A leucine sat on a strand of the target, between a tyrosine and a lysine, where side chains from all three helices of the starting binder converged. The target was small ribosomal subunit protein uS17 from Roseiflexus castenholzii, and its partner was a minibinder of 66 residues. All structures and binding effects described here were predicted by computation, and none was measured.

Target sequence: MTEGRRRQFKVGRVVSNKMQKTVVVAVDYLKPHPLYRKIVRRTSKFHAHDEQQCQIGDVVRIGETRPLSKTKRWEVVEIIKRNEEA

Starting binder sequence: EEEEEFEELVTTAYALAIMNGLKEEFERRVRKRTDEEVERIGNPEAWAEVFKKVQREVAAEFLAEQ

The predicted pose of the binder on its target:
Amino acid sequence: MTEGRRRQFKVGRVVSNKMQKTVVVAVDYLKPHPLYRKIVRRTSKFHAHDEQQCQIGDVVRIGETRPLSKTKRWEVVEIIKRNEEA
Amino acid sequence: EEEEEFEELVTTAYALAIMNGLKEEFERRVRKRTDEEVERIGNPEAWAEVFKKVQREVAAEFLAEQ
Repeated sequence: MTEGRRRQFKVGRVVSNKMQKTVVVAVDYLKPHPLYRKIVRRTSKFHAHDEQQCQIGDVVRIGETRPLSKTKRWEVVEIIKRNEEA
Repeated sequence: EEEEEFEELVTTAYALAIMNGLKEEFERRVRKRTDEEVERIGNPEAWAEVFKKVQREVAAEFLAEQ
């Protein structure tokens, strides 16, 4: 694609790694409530291709990619911090 | 562009806080400071904008404490 669109990145936590070469990454946001003056937590989950053997609890950066399947449009680009030492 | 940097900063800091068992501490700092600043300014209509500024500040502080 030649539209000059920038690649999108997200940062979140790995919440599942039970699928082959696929992790589920949860991205948590704190947002203001639309009607009240209070904090609301929102979580979005993304399926990402994993070639880096991510473990549950790792904090990772995922990057947008061409659709790898109907639901997998992201890939793990780096592990920001591992949850535990190997 | 600035929105993307904001999102990455705060989601990274919050994710690390959760990993370290500090989720409630992160949220408490944001909530307390936002309420205090809105009260100081005397403009409750600015709550959402103050919240956004405070979250950025708390995220940066939390990352520096790592």

That leucine was the target's L30. The binder's first helix lay across the target's V11, V27 and V59, a hydrophobic patch bordered by charged residues. Its second helix reached the target's L30 and I39, and its third covered the area around P32. Each round was compared with the baseline, the best design up to that point.

## Round 1: position 8

The substitution E to M at position 8, in the binder's first helix, was predicted to be neutral. The glutamate had rested against the target's V11 and formed a salt bridge with R61. Methionine gave up the charge pair and lay along the target's F9, K10, V11 and R61. Broader packing may have offset the lost bridge, and the baseline stayed as it was.

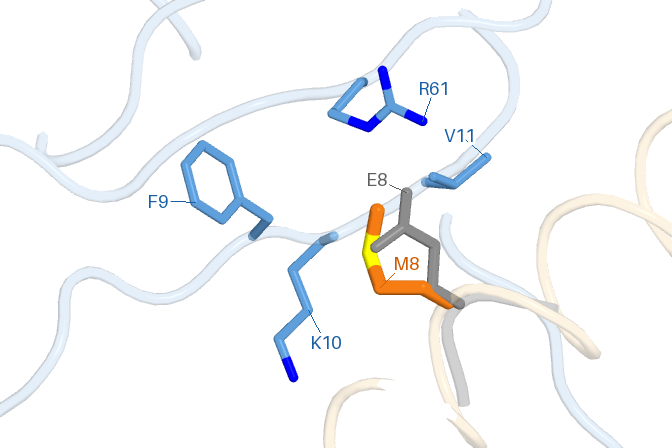
E to M at position 8, with the old side chain in gray, the new one in orange, and the target's F9, K10, V11 and R61 in blue. Throughout, dashed lines are the polar contacts of just the one model drawn; the text goes by what most predictions agree on, which may be fewer bonds.

## Round 2: positions 18 and 27

Together, I to V at position 18 and E to D at position 27 were predicted to weaken binding. Both shortened a side chain. In the first helix, valine still touched the target's R13 but no longer reached D28. In the second, aspartate traded packing against the target's L30 for a salt bridge with R41. The binder's E8 also slipped off the target's V11. Lost packing may have outweighed the new bridge, but neither substitution could be blamed alone, and the pair was dropped.

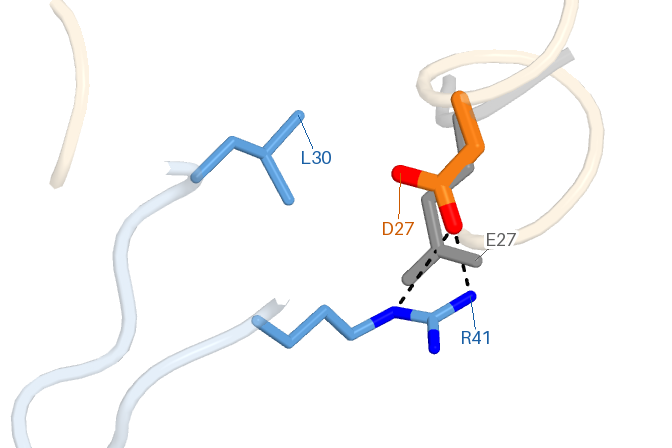
E to D at position 27, beside the target's L30 and R41.

## Round 3: position 11

Predicted binding was essentially unchanged by T to Q at position 11. This first-helix threonine had sat against the target's V27 and Y29. Glutamine kept V27, left Y29, and both touched the target's V11 and hydrogen-bonded to its backbone. Nearby, the binder gained contact with the target's F9 and I80, while its own E7 lost a salt bridge to the target's K10. The gains and losses apparently cancelled, and threonine stayed.

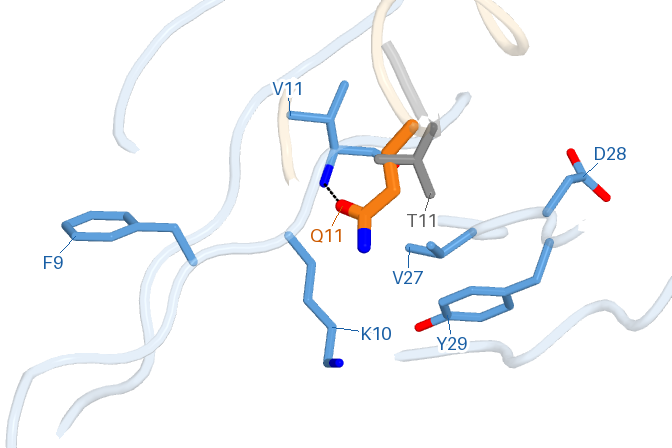
T to Q at position 11, among target residues including K10, V11, V27 and Y29.

## Round 4: position 47

In the third helix, W to F at position 47 was predicted to be neutral. Tryptophan had covered the target's P32, R37 and K38, and phenylalanine kept these and added I39. The binder's P44 met the target's R37, while its A48 left the target's P32. A smaller aromatic ring seemed able to do the same job, but the baseline retained tryptophan.

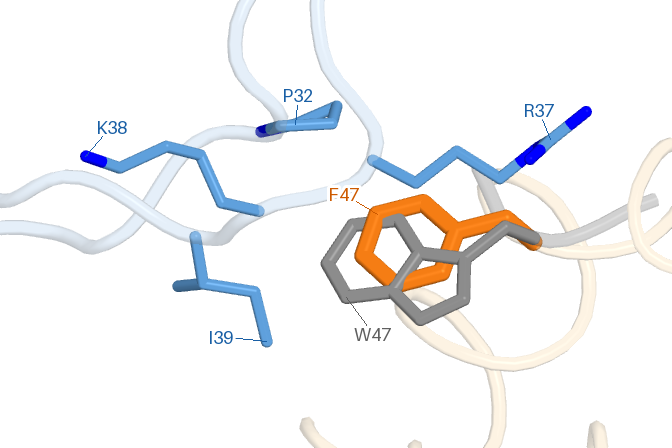
W to F at position 47, with the target's P32, R37, K38 and I39.

## Round 5: positions 47 and 51

The combination of W to Y at position 47 and F to E at position 51 was predicted to be strongly deleterious. Tyrosine touched the target's R37 and hydrogen-bonded to its backbone, but let go of P32 and K38. One helical turn away, the binder's F51 had nestled among the target's L30, K31, P32 and I39, whereas glutamate reached only P32. Putting a charge on this largely nonpolar surface was a likely cost, although the tyrosine may have contributed. Neither was kept.

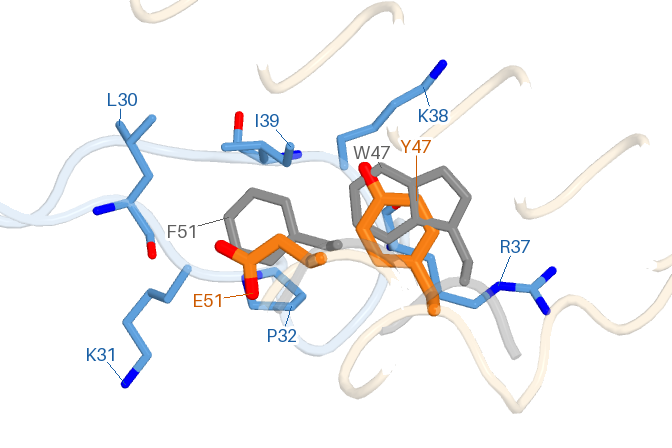
W to Y at position 47 and F to E at position 51, with the target's L30, K31, P32, R37, K38 and I39.

## Round 6: position 45

E to D at position 45 made no appreciable difference to predicted binding. This residue lay in a binder loop, and neither side chain held a lasting contact with the target. Exchanging one acid for another there presumably disturbed little, and the baseline stood.

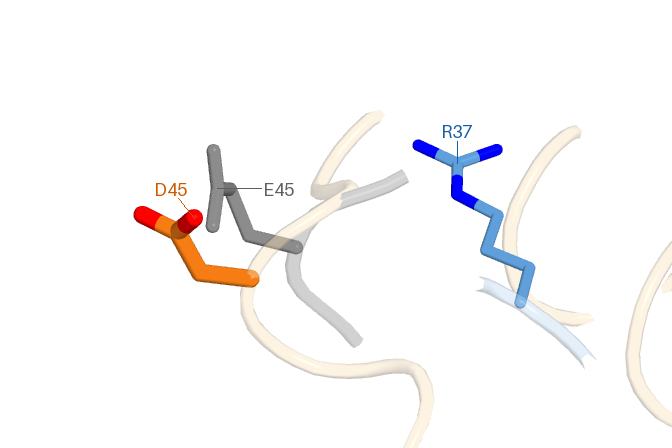
E to D at position 45, shown with the target's R37.

## Round 7: position 31

In the second helix, R to Q at position 31 was predicted to strengthen binding. Arginine had only grazed the target's I39, whereas glutamine hydrogen-bonded to the backbone of R37 and I39. The binder's E27 also gained contact with the target's I39, and its Q55 packed against the target's L30. An amide can both donate and accept hydrogen bonds, which suits exposed backbone, and removing a positive charge beside the target's R37 and K38 may also have helped. This design became the baseline.

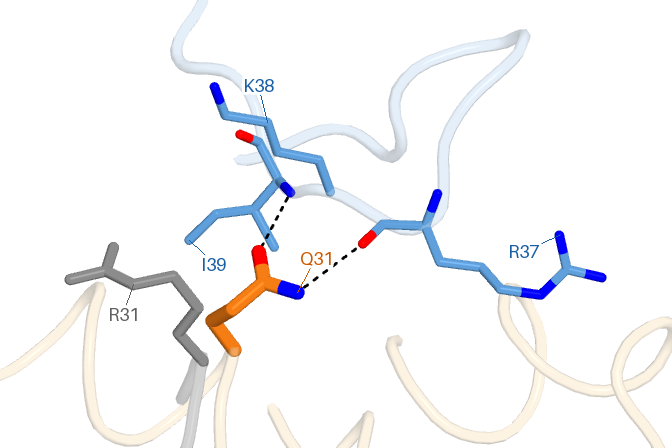
R to Q at position 31, next to the target's R37, K38 and I39.

## Round 8: positions 19 and 52

M to A at position 19 came with K to R at position 52, and the pair was predicted to be deleterious. Methionine had stretched from the first helix across the target's D58, V59, K81 and N83, of which alanine retained only K81. Position 52, in the third helix, had no persistent contact before or after. The missing methionine packing was therefore the likelier cause, and both substitutions were discarded.

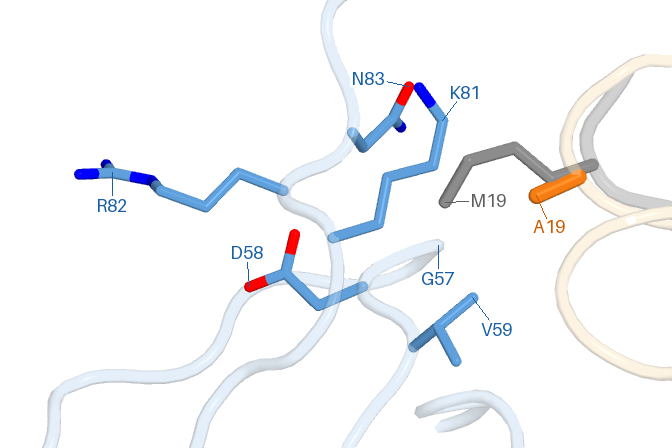
M to A at position 19, with target residues including D58, V59, K81 and N83.

## Round 9: positions 8 and 47

For E to L at position 8 with W to F at position 47, the predicted effect was neutral. Leucine exchanged the salt bridge to the target's R61 for packing against F9 and K10. Phenylalanine held the target's P32 and R37, though this time not K38. Meanwhile, the binder's V30 took over from its E27 against the target's I39. As in rounds 1 and 4, these positions appeared to tolerate moderate hydrophobic replacements, and the baseline did not change.

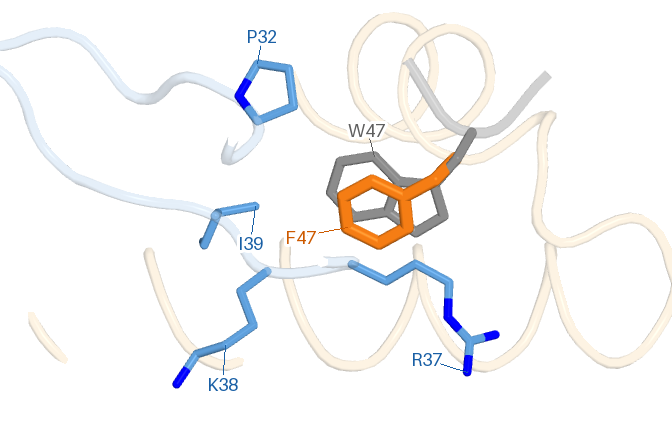
W to F at position 47, beside the target's P32, R37, K38 and I39.

## Round 10: positions 19 and 54

Pairing M to A at position 19 with V to N at position 54 was predicted to weaken binding. Alanine again kept only the target's K81, and position 54, in the third helix, made no stable contact in either form. The binder's N20 gained a hydrogen bond to the target's K81, while its Q55 lost packing against the target's L30. A second setback with a different partner pointed more firmly at the loss of methionine, although alanine was never tried alone. The pair was set aside.

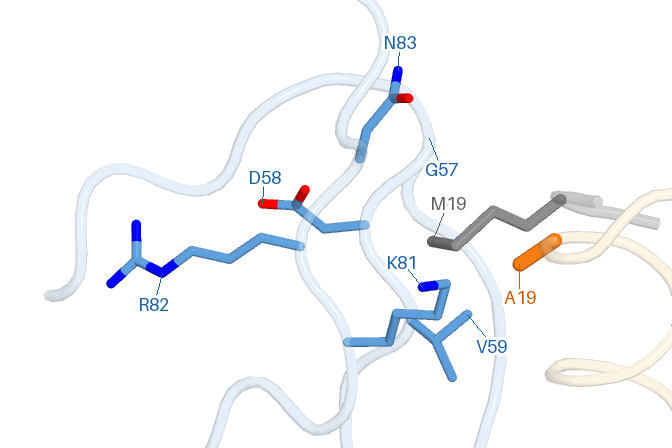
M to A at position 19, near the target's D58, V59, K81 and N83.

## Round 11: positions 27 and 66

E to Q at position 27 and Q to F at position 66 were jointly predicted to be deleterious. At position 27, glutamine stayed on the target's L30 but lost I39, which the binder's V30 picked up. At the binder's C terminus, a faint contact with the target's K81 disappeared. The binder's E7 also lost its hydrogen bond and packing with the target's Y29, and its Q55 no longer packed against the target's L30. Removing an acid near a basic surface may have mattered, but these scattered changes singled out no cause. Neither substitution was retained.

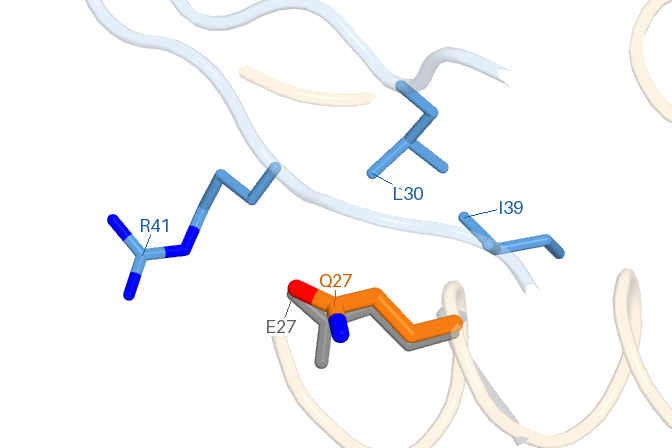
E to Q at position 27, with the target's L30, I39 and R41.

## Round 12: position 16

On its own, L to W at position 16 was predicted to weaken binding. Leucine had fitted against the target's V59 and K81, while tryptophan found no settled contact. Along the same helix, the binder's A15, I18 and M19 lost the target's V59, R13 and D58, respectively, although new contacts appeared with the target's F9, Y29 and the backbone of V11. The bulky ring probably did not fit and shifted the helix, so leucine remained.

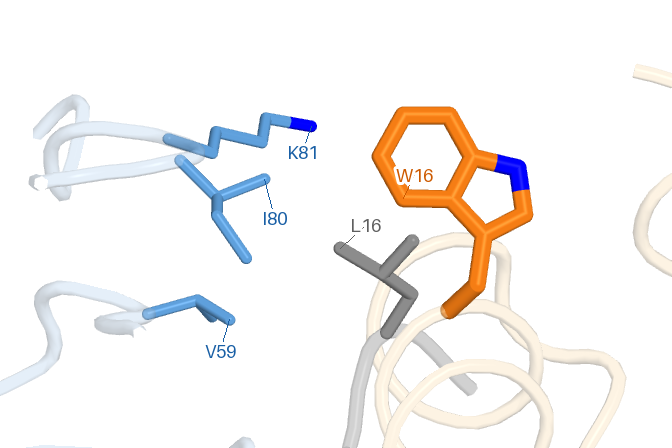
L to W at position 16, beside the target's V59, I80 and K81.

## Round 13: positions 8 and 35

With E to W at position 8 and D to Q at position 35, binding was predicted to weaken. Tryptophan gave up the salt bridge and merely brushed the target's V11 and R61, and the binder's E7 lost its hold on the target's Y29. Position 35, in the second helix, skimmed the target's R37 both before and after. Unlike methionine or leucine, tryptophan seemed to offer too little packing to repay the lost bridge. The baseline was kept.

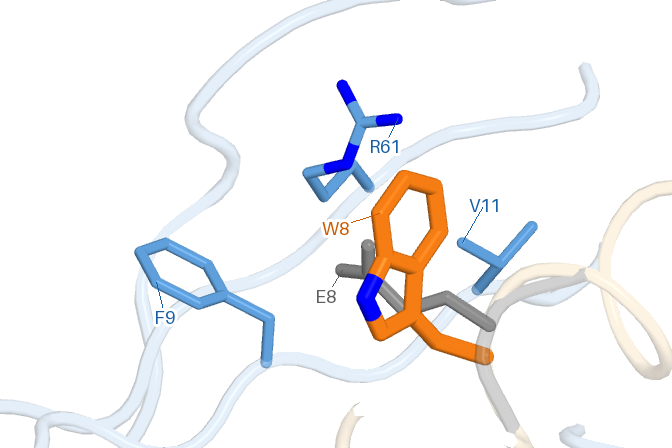
E to W at position 8, with the target's F9, V11 and R61.

## Round 14: positions 18 and 19

The adjacent substitutions I to Y at position 18 and M to Y at position 19 were predicted to be deleterious. The first tyrosine kept the target's R13 but lost D28. The second kept the target's V59 and K81 and hydrogen-bonded to the backbone of R82, but lost D58 and N83. The start of the helix gained contacts, including a salt bridge from the binder's E5 to the target's R6, yet the binder's A15 and L16 both came off the target's V59. The rings may have crowded this end of the helix, and neither was carried forward.

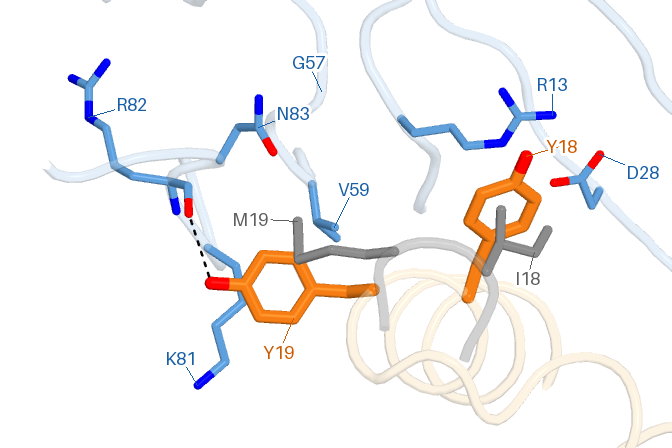
I to Y at position 18 and M to Y at position 19, with target residues including R13, D28, V59, K81 and R82.

## Round 15: positions 23 and 27

In the second helix, K to T at position 23 plus E to R at position 27 was predicted to weaken binding. Threonine removed a positive charge close to the target's R41, in principle a relief, but made no lasting contact. Arginine kept the target's I39 and lost L30. The binder's V30 gained the target's I39, while its E7 and M19 lost the target's Y29 and D58, respectively. Charge reversal near a basic surface was a plausible cause, though it was not isolated. Both substitutions were left behind.

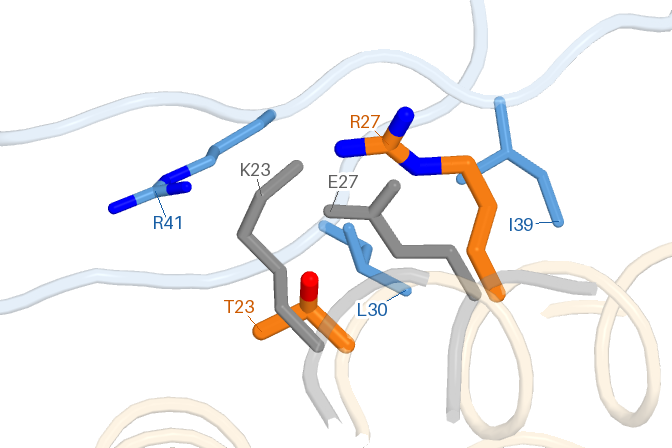
K to T at position 23 and E to R at position 27, with the target's L30, I39 and R41.

## Round 16: positions 1 and 18

Together, E to D at position 1 and I to V at position 18 were predicted to be beneficial. At the binder's N terminus, a salt bridge with the target's R6 dwindled to a glancing contact. Valine again kept the target's R13 and lost D28. These contacts did not explain the gain, and neither substitution could take sole credit. The result did suggest that the aspartate at position 27 had been the greater liability in round 2. Both new substitutions entered the baseline.

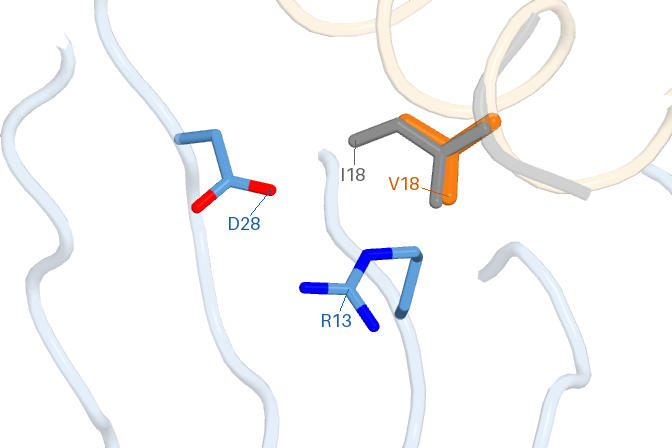
I to V at position 18, beside the target's R13 and D28.

## The final design and what the target favored

The best design overall came from round 16 and carried E to D at position 1, I to V at position 18 and R to Q at position 31. Its predicted binding was far better than that of the starting design, and its interface was modelled with confidence.

Final binder sequence: DEEEEFEELVTTAYALAVMNGLKEEFERRVQKRTDEEVERIGNPEAWAEVFKKVQREVAAEFLAEQ

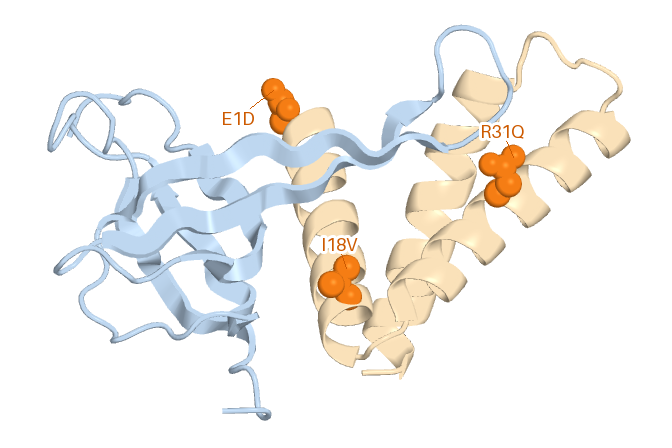
The whole final complex, with the target in pale blue, the binder in pale orange and the side chains that differ from the start as orange spheres.

The predictions favored a first helix lying close against the target's valines, using the binder's T11, T12 and A15, a leucine at position 16 and a long, flexible methionine at 19. Valine sufficed at position 18. The binder's E4, E7 and E8 paired with the target's R6, K10 and R61, although methionine or leucine could stand in at position 8. On the other helices, the predictions favored glutamine at 31 to meet the backbone of the target's R37 and I39, tryptophan or phenylalanine at 47, and phenylalanine at 51, which joined the binder's Y14 and F26 around the target's L30.

They disfavored tryptophan at binder position 16. With less certainty, because the substitutions came in pairs, they also argued against tryptophan at 8, tyrosines at 18 and 19, alanine at 19, replacing the glutamate at 27 and, most sharply, an acid at 51 alongside tyrosine at 47.